User: The target is a DUF2924 domain-containing protein from Alphaproteobacteria, possibly just one domain of it, and the binder is a 65-residue minibinder.

Target: MAETLFHCDDALWQRFVALCRDRDETPGAVLRDLVRLEVKRNAARKAKSDEVIDERLLVRLRLLVAEALAEAESWSTLQAALRLRGLRFVASGGGLVLTDLATGKPLAKSSDVGPAYLALVRRFGAGFPGHPRPGLAAQALRPPAPPSDVRGSAGGQAR

Starting binder: SLFSPNRTLIKAYILRRDGNWYYLLEFEENGKKIYFLIIMDKYGNVKIYPGPPMSLDEFRRFVLQ

Modelled complex:
């Protein structure tokens, strides 16, 4: 039997206790069920990642992208390595889509064949060249915000 | 390169643990089995190694260590 202490906001905790009481359950019983549920969700995510990939195209794309990523040091070297393999990343929405170089056909999102766009932004320290949403890359590269300093704000607005 | 004209992909096991991806690949090339292990971290840094032959259960244990 394990015991663990954690800090919880008092108002949140009292709302949780009230919910437990309404359901005629103890907080301990509900917490144990939530822990079991989280462990089960994590096991299901791991089981999905353990599945043998039967779709030949998707497996091939993942391996080609992994090879390109192993060679890459920058966005330009990544694109050059992909181009040698008949592939190209193209900006799409807030991320990237892997495309067939010869046809321009979209094949898969970057997150489906490798790391998501913002993970690559963090690796390379820059947004994808010409990406229509430079703010997403800038936000991902922003250092943690300093403590708020509201000195000199004189709006006087309530709402 | 993982792909060549003499090389056929036979099996691919893909596992994810703690944000990392692990690929165990079995190829057949000129009648011989060849294995690769690929490890990709959460930022897309990738290393490709010659891999030992192993079952899916052995691969799971390798990744969990």
């Amino acid at each position: 039997m394990a015991e663990t202490l954690f800090h919880c906001d008092d108002a949140l905790w009292q709302r949780f206790v009230a919910l437990c009481r309404d359901r005629d359950e103890t907080p301990g019983a509900v917490l144990r069920d939530l822990v079991r549920l989280e462990v089960k969700r994590n096991a299901a995510r791991k089981a999905k990642s353990d599945e043998v990939i039967d779709e030949r195209l998707l497996v091939r794309l993942r391996l080609l992208v992994a090879e390109a990523l192993a060679e890459a040091e920058s966005w330009s070297t990544l694109q050059a390595a992909l181009r040698l393999r008949g592939l190209r990343f193209v900006a799409s929405g807030g991320g990237l889509v892997l495309t067939d170089l010869a046809t321009g056909k979209p094949l898969a999102k970057s997150s489906d064949v490798g790391p998501a766009y913002l993970a690559l932004v963090r690796r390379f320290g820059a947004g994808f060249p010409g990406h229509p949403r430079p703010g997403l890359a800038a936000q991902a590269l922003r250092p943690p915000a300093p403590p708020s300093d509201v000195r000199g704000s004189a709006g006087g607005q309530a709402r | 390169s993982l792909f060549s004209p003499n090389r056929t992909l036979i099996k691919a096991y893909i596992l994810r643990r703690d944000g990392n991806w692990y690929y165990l690949l079995e190829f057949e090339e000129n009648g011989k089995k060849i294995y690769f292990l690929i490890i990709m971290d959460k930022y897309g840094n990738v290393k490709i190694y010659p891999g030992p032959p192993m079952s899916l259960d052995e691969f799971r244990r390798f990744v969990l260590q």

What does the site look like?

Model: It is mostly helical. Target L63, A66, L69 and A70 offer nonpolar surface, with charged R60, R62 and E67 nearby, and a second patch runs from G114 to R123. The binder meets these with its N-terminal loop and a four-stranded sheet. Every structure and binding effect here is a computed prediction, not a measurement.

User: Does M40H in the binder weaken or strengthen binding?

Model: It weakens predicted binding. M40, on strand 3, rests against target L69, G114 and P115. Histidine only grazes target R62 and A66, and the binder shifts. A flexible, nonpolar chain probably suits this spot better than a polar ring.

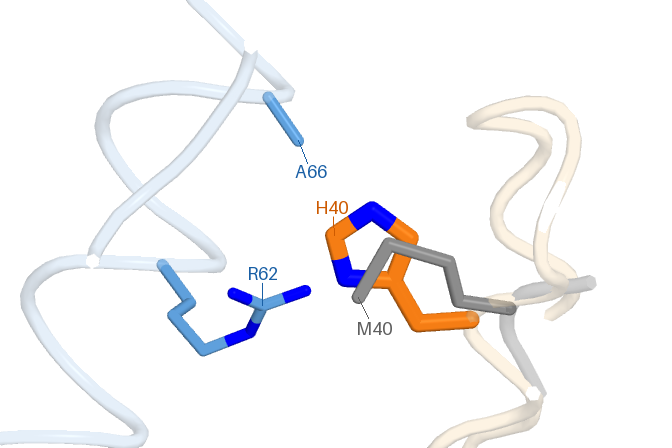
M40H near target R62 and A66, with the old binder laid onto the new pose, the old side chain gray, the new one orange and target residues blue. The close-ups each come from a single predicted structure, whose polar contacts are dashed; the discussion ignores those that don't recur across predictions.

User: Does L9M+W21E+F36Y hurt binding?

Model: No, it is predicted to help, and this design becomes the current lead. On strand 1, M9 settles against target L63, which leucine only brushed. On strand 2, E21 forms a salt bridge with target R62, where tryptophan had no stable contact. Position 36 stays clear of the target. The bridge plausibly outweighs binder R16 now lying near the like-charged R62, but no substitution is isolated.

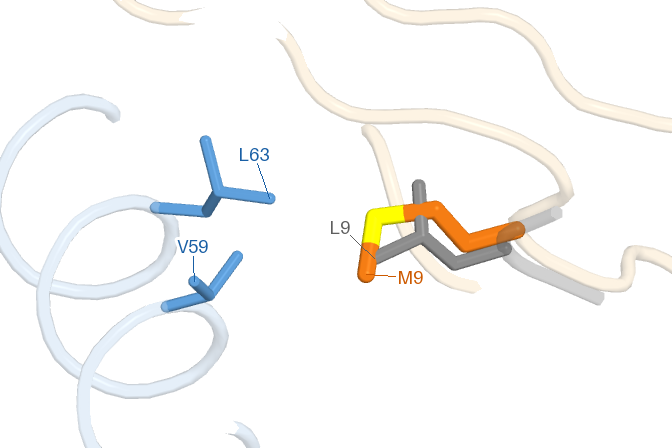
L9M beside target V59 and L63.

User: Is Y43D worth synthesizing for tighter binding?

Model: No, it is predicted to bind worse. The loop residue Y43 leans on target R122, while aspartate only skims that area. Despite the nearby arginines, a short acid seems a poor replacement for a broad ring.

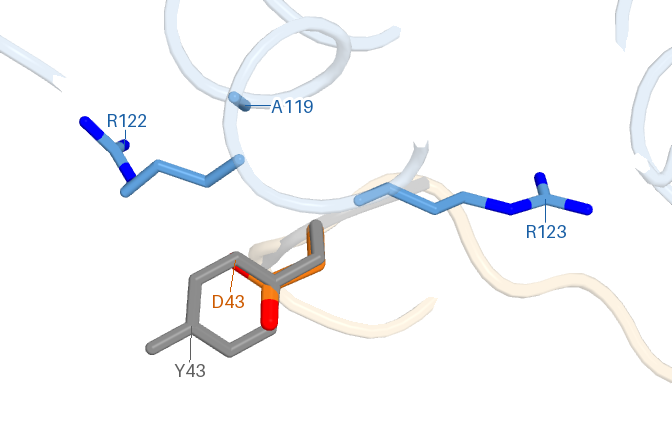
Y43D with target A119, R122 and R123.

User: Would I14V+E21P+L25E bind less well than the current lead?

Model: Yes, far less well in the prediction, which yields no reliable complex. The design shortens I14 near target R62, removes the E21 salt bridge, puts proline in a strand and introduces a charge where L25 met target L63. Any of these could contribute.

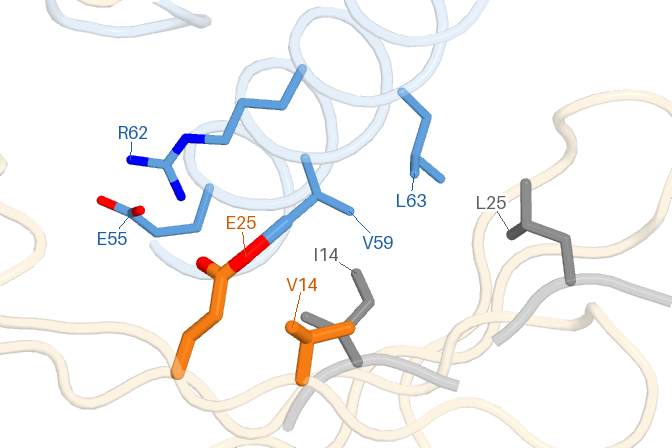
I14V and L25E with target E55, V59, R62 and L63.

User: How does L2M+E21R+Y23F stack up against the current lead?

Model: It is predicted to fall far behind, with no trustworthy binding position. In the lead, L2 lies against target E67, while E21 and the Y23 hydroxyl both engage target R62. Reversing the charge and deleting the hydroxyl may leave R62 facing repulsion instead of partners, though L2M could matter too.

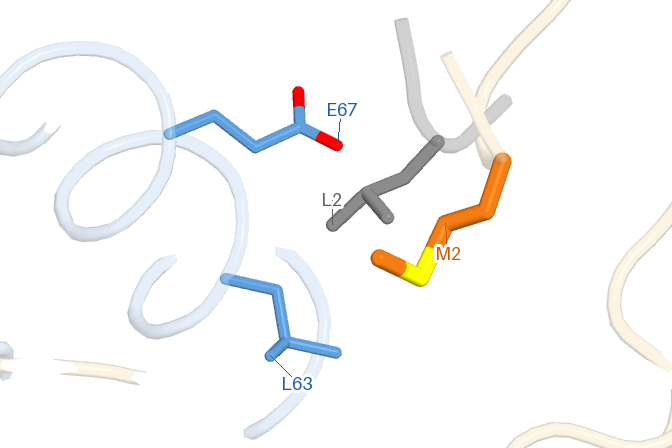
L2M beside target L63 and E67.

User: Does N45E+V46I push affinity up or down?

Model: Predicted affinity drops sharply, and the binder's placement becomes uncertain. On strand 4, N45 hydrogen-bonds to target R123, and V46 nestles among target A66, L69 and A70. Isoleucine may crowd that space, or glutamate may fail to reproduce the hydrogen bond.

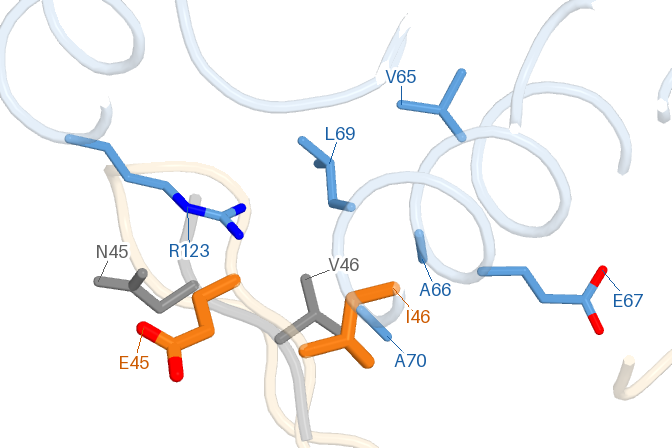
N45E+V46I laid onto the earlier pose, with target A66, L69, A70 and R123.

User: Does S1V+E21A+K42R weaken or strengthen binding?

Model: It greatly weakens computed binding. V1 loses serine's hydrogen bond to target E67, and A21 loses the salt bridge to target R62. R42, like the lysine before it, makes only glancing contact. The lost polar pairings are the likeliest cause.

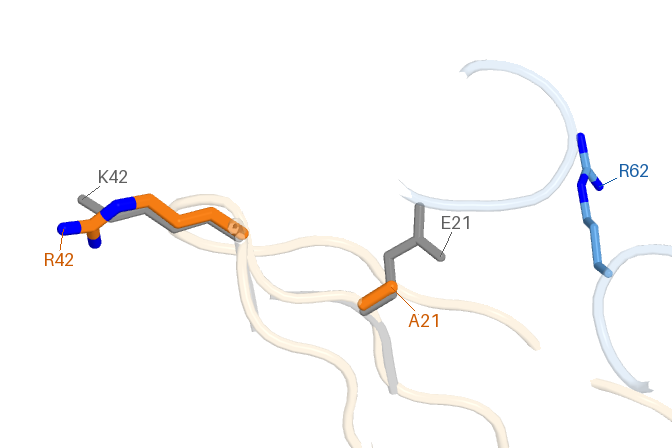
K42R and E21A, with target R62.

User: Does S55T hurt binding?

Model: No, predicted binding is essentially unchanged, and the lead stays. Neither residue at this binder loop position holds a contact with the target. Binder M9 slips off target L63 without evident cost.

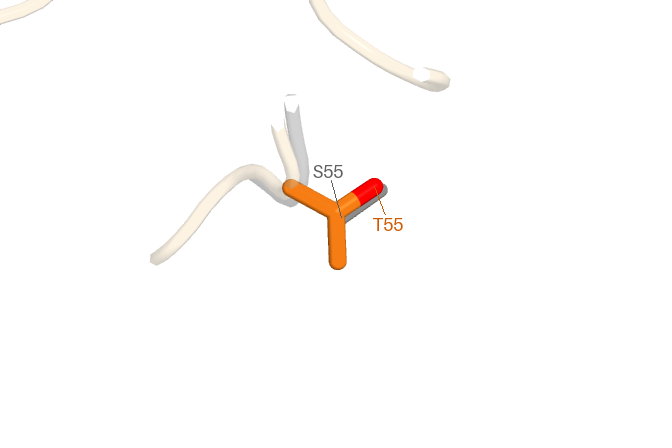
S55T, with no target residue close enough to be drawn.

User: Is R16W+Y43W+N45L worth making?

Model: No, the prediction is for weaker binding. W16 removes the positive charge near target R62, and W43 keeps a ring on target R122. However, L45 cannot make asparagine's hydrogen bond to target R123 and hardly reaches it, which may outweigh any relief from repulsion.

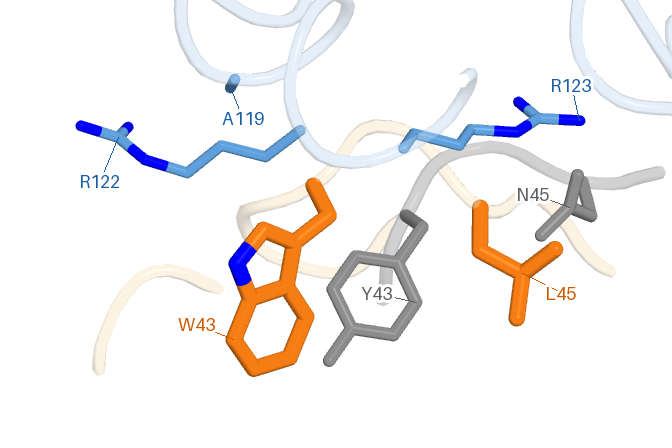
Y43W and N45L with target A119, R122 and R123.

User: Would M40I bind less well than the lead?

Model: Yes, it is expected to bind far less well, and no dependable complex emerges. In the lead, M40 contacts target A66 and L69. Isoleucine is also nonpolar, but shorter and branched near the backbone, so methionine's reach and flexibility appear to matter.

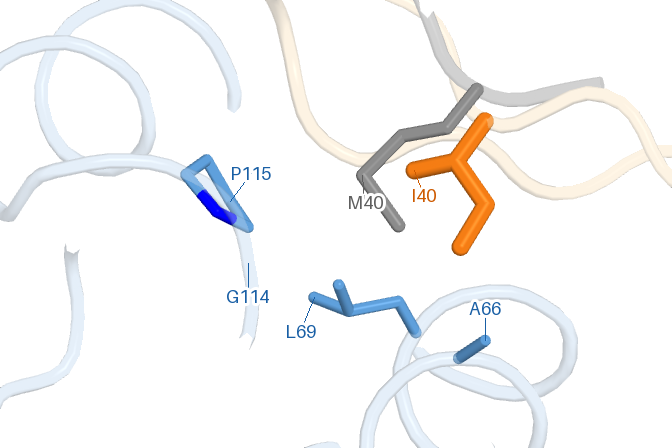
M40I laid onto the earlier pose, with target A66, L69, G114 and P115.

User: How does A12L+K42F compare with the lead?

Model: It comes out behind on predicted binding. L12 presses on target V59 and F42 on target A119, both previously just grazed. Those added contacts do not explain the decline, and either substitution could be responsible.

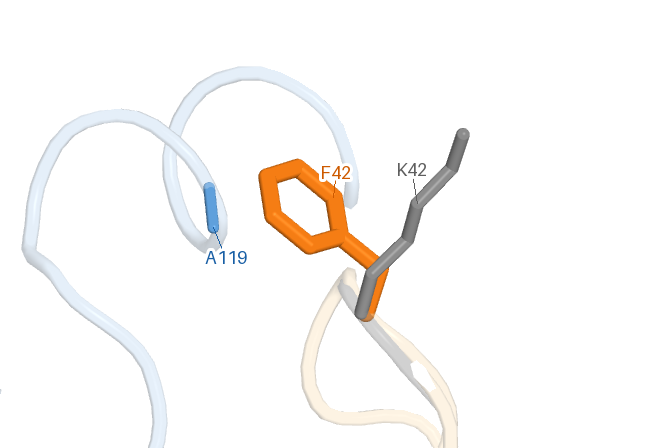
K42F beside target A119.

User: Does G44Y move affinity up or down?

Model: Down, by the prediction. The G44 backbone hydrogen-bonds to target R123. Tyrosine instead reaches target L69, G114 and P115, hydrogen-bonding to the G114 backbone. The binder shifts, pulling its M9 and L25 off target L63, so the ring seems to fit only by displacing the binder.

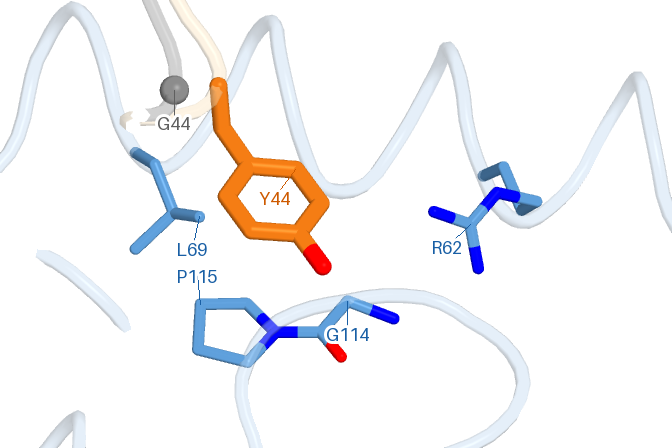
G44Y with target R62, L69, G114 and P115, the old binder laid onto the new pose.

User: Does R16K+Y23F+Y43D weaken or strengthen binding?

Model: Modelled binding weakens. K16 stays clear of target R62, but F23 loses the hydrogen bond to it while still touching target L63. D43 again gives up the ring's hold on target R122. Since Y43D is unfavorable alone, the effects of the others remain unclear.

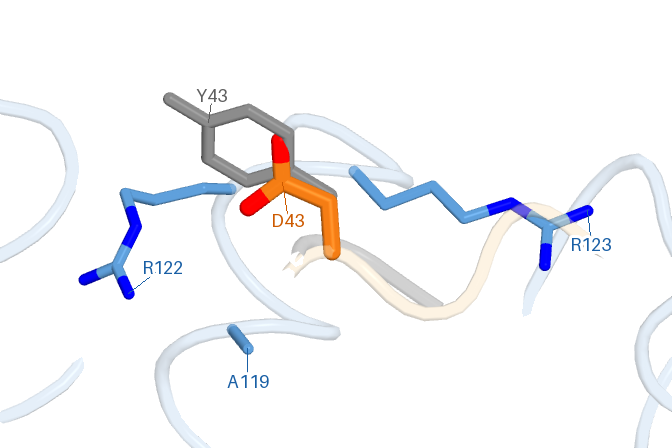
Y43D near target A119, R122 and R123.

User: Does L25A+P52K hurt binding?

Model: No, it improves predicted binding and becomes the current lead. A25 still touches target L63, while position 52 makes no lasting target contact before or after. Binder M9 gains contact with target R60, and M40 with target P115. A smaller residue at 25 may let the sheet settle better, though P52K could contribute indirectly.

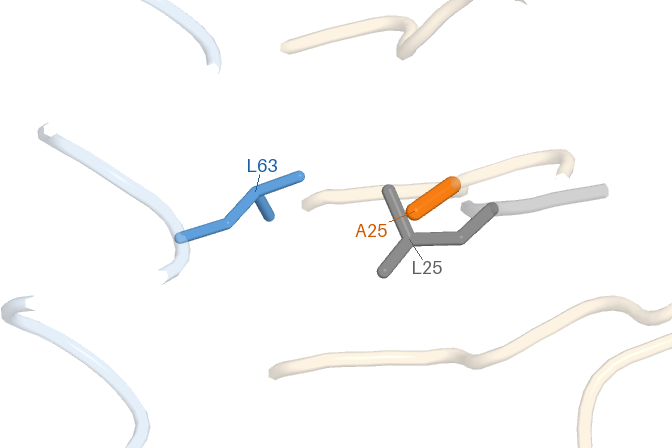
L25A beside target L63.

User: Is F3G worth synthesizing?

Model: No, its predicted binding is far worse. In the N-terminal loop, F3 covers target R60, L63 and L64. Glycine has no side chain to fill that space and may also loosen the loop, suggesting the ring is an anchor.

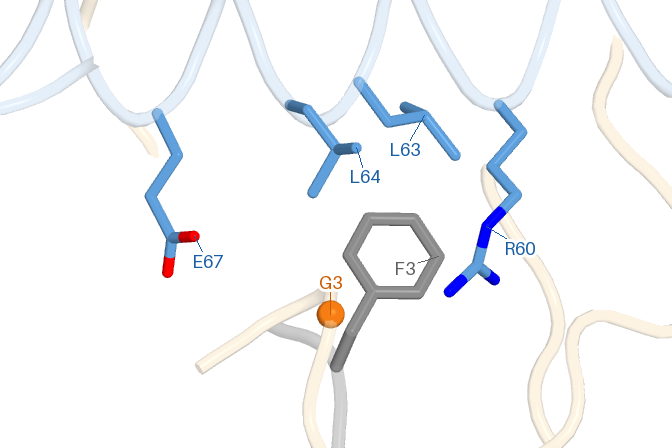
F3G with target R60, L63, L64 and E67.

User: Would L2N+Y23Q+N45W bind less well than the lead?

Model: Yes, much less well, as modelled. N2 keeps the backbone hydrogen bond to target E67 but loses leucine's packing. Q23 largely lets go of target R62 and L63, and W45 touches target R123 without a hydrogen bond. Binder F3 also leaves target R60 and L64, so the damage may be cumulative.

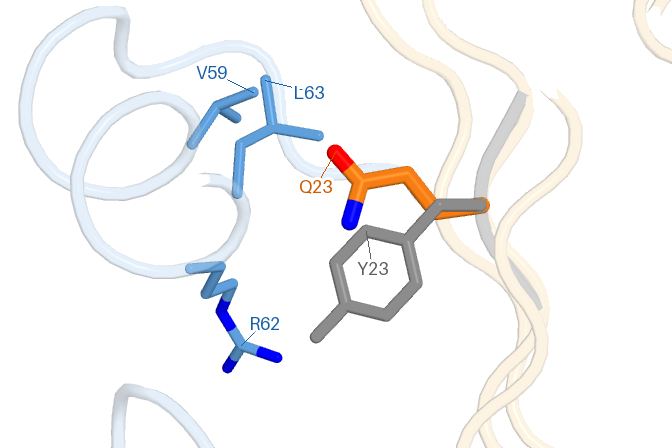
Y23Q with target V59, R62 and L63, the old binder laid onto the new pose.

User: Where does F3Y+A25P+Y43F stand against the lead?

Model: Behind it in predicted binding. Y3 and P25 keep their predecessors' contacts, and F43 retains target R122 but not R123. Binder M9 loses target R60 and L63, and M40 loses target A66. Proline may distort strand 2, although the ring changes could also contribute.

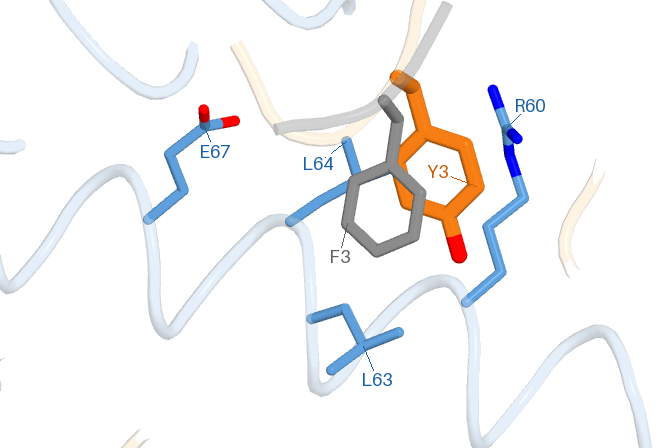
F3Y with target R60, L63, L64 and E67.

User: Does A12V send affinity up or down?

Model: Predicted affinity rises, making this the current lead. Alanine scarcely reaches target V59, whereas valine sits against both V59 and L63, although binder A25 loses its L63 contact. A compact, strand-friendly side chain appears to fill the gap. The earlier leucine here came with K42F, so it may or may not be too large.

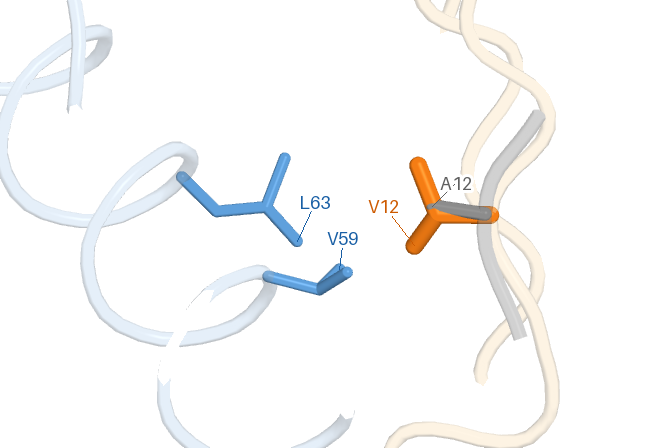
A12V beside target V59 and L63.

User: Does V46L weaken or strengthen binding?

Model: It weakens predicted binding severely. Leucine keeps target A66 but trades L69 and A70 for L63. The binder shifts, with its L2 leaving target E67 and its V12 leaving target L63. As the design containing V46I also hints, there seems little room beyond valine.

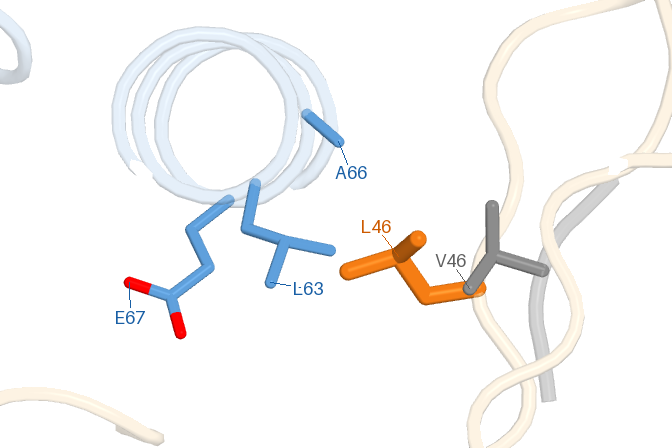
V46L with target L63, A66 and E67, the old binder laid onto the new pose.

User: Which design is best overall?

Model: The one carrying L9M+A12V+W21E+L25A+F36Y+P52K. It is predicted to bind far better than the start, with a confidently modelled interface.

Final binder: SLFSPNRTMIKVYILRRDGNEYYLAEFEENGKKIYYLIIMDKYGNVKIYPGKPMSLDEFRRFVLQ

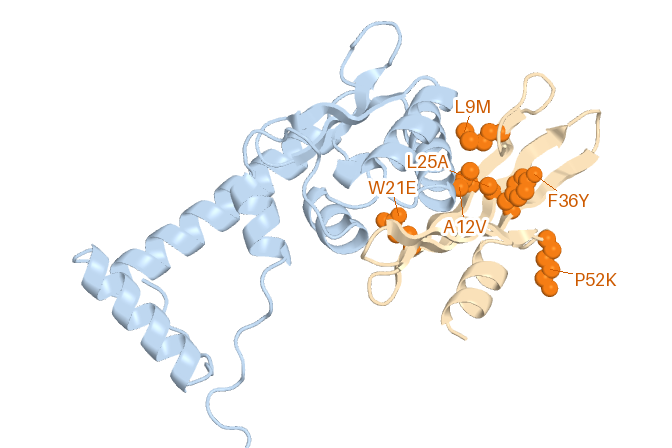
The final complex, with the target pale blue, the binder pale orange and side chains that differ from the start as orange spheres.

User: What does this target want from a binder?

Model: The predictions favor closely fitted nonpolar side chains along the target helix. That means an aromatic ring at binder position 3 over target R60, L63 and L64, valine at 12 against V59 and L63, flexible methionine at 40 by L69 and P115, and valine at 46 among A66, L69 and A70. Binder L2, M9 and I48 extend this surface, and Y43 lays a ring on target R122.

Around it, they favor polar partners: binder E21 and Y23 for target R62, S1 for target E67, and N45 and the G44 backbone for target R123. The side-chain evidence here is less direct, because those residues change only in combinations, as does the small alanine at 25.

The predictions disfavor removing the ring at 3, histidine or isoleucine at 40, aspartate at 43, and extra bulk at 44 or 46. Every design that gives up the E21 salt bridge also fares far worse. New contacts alone are no assurance of a gain, especially when they shift the binder off its existing ones.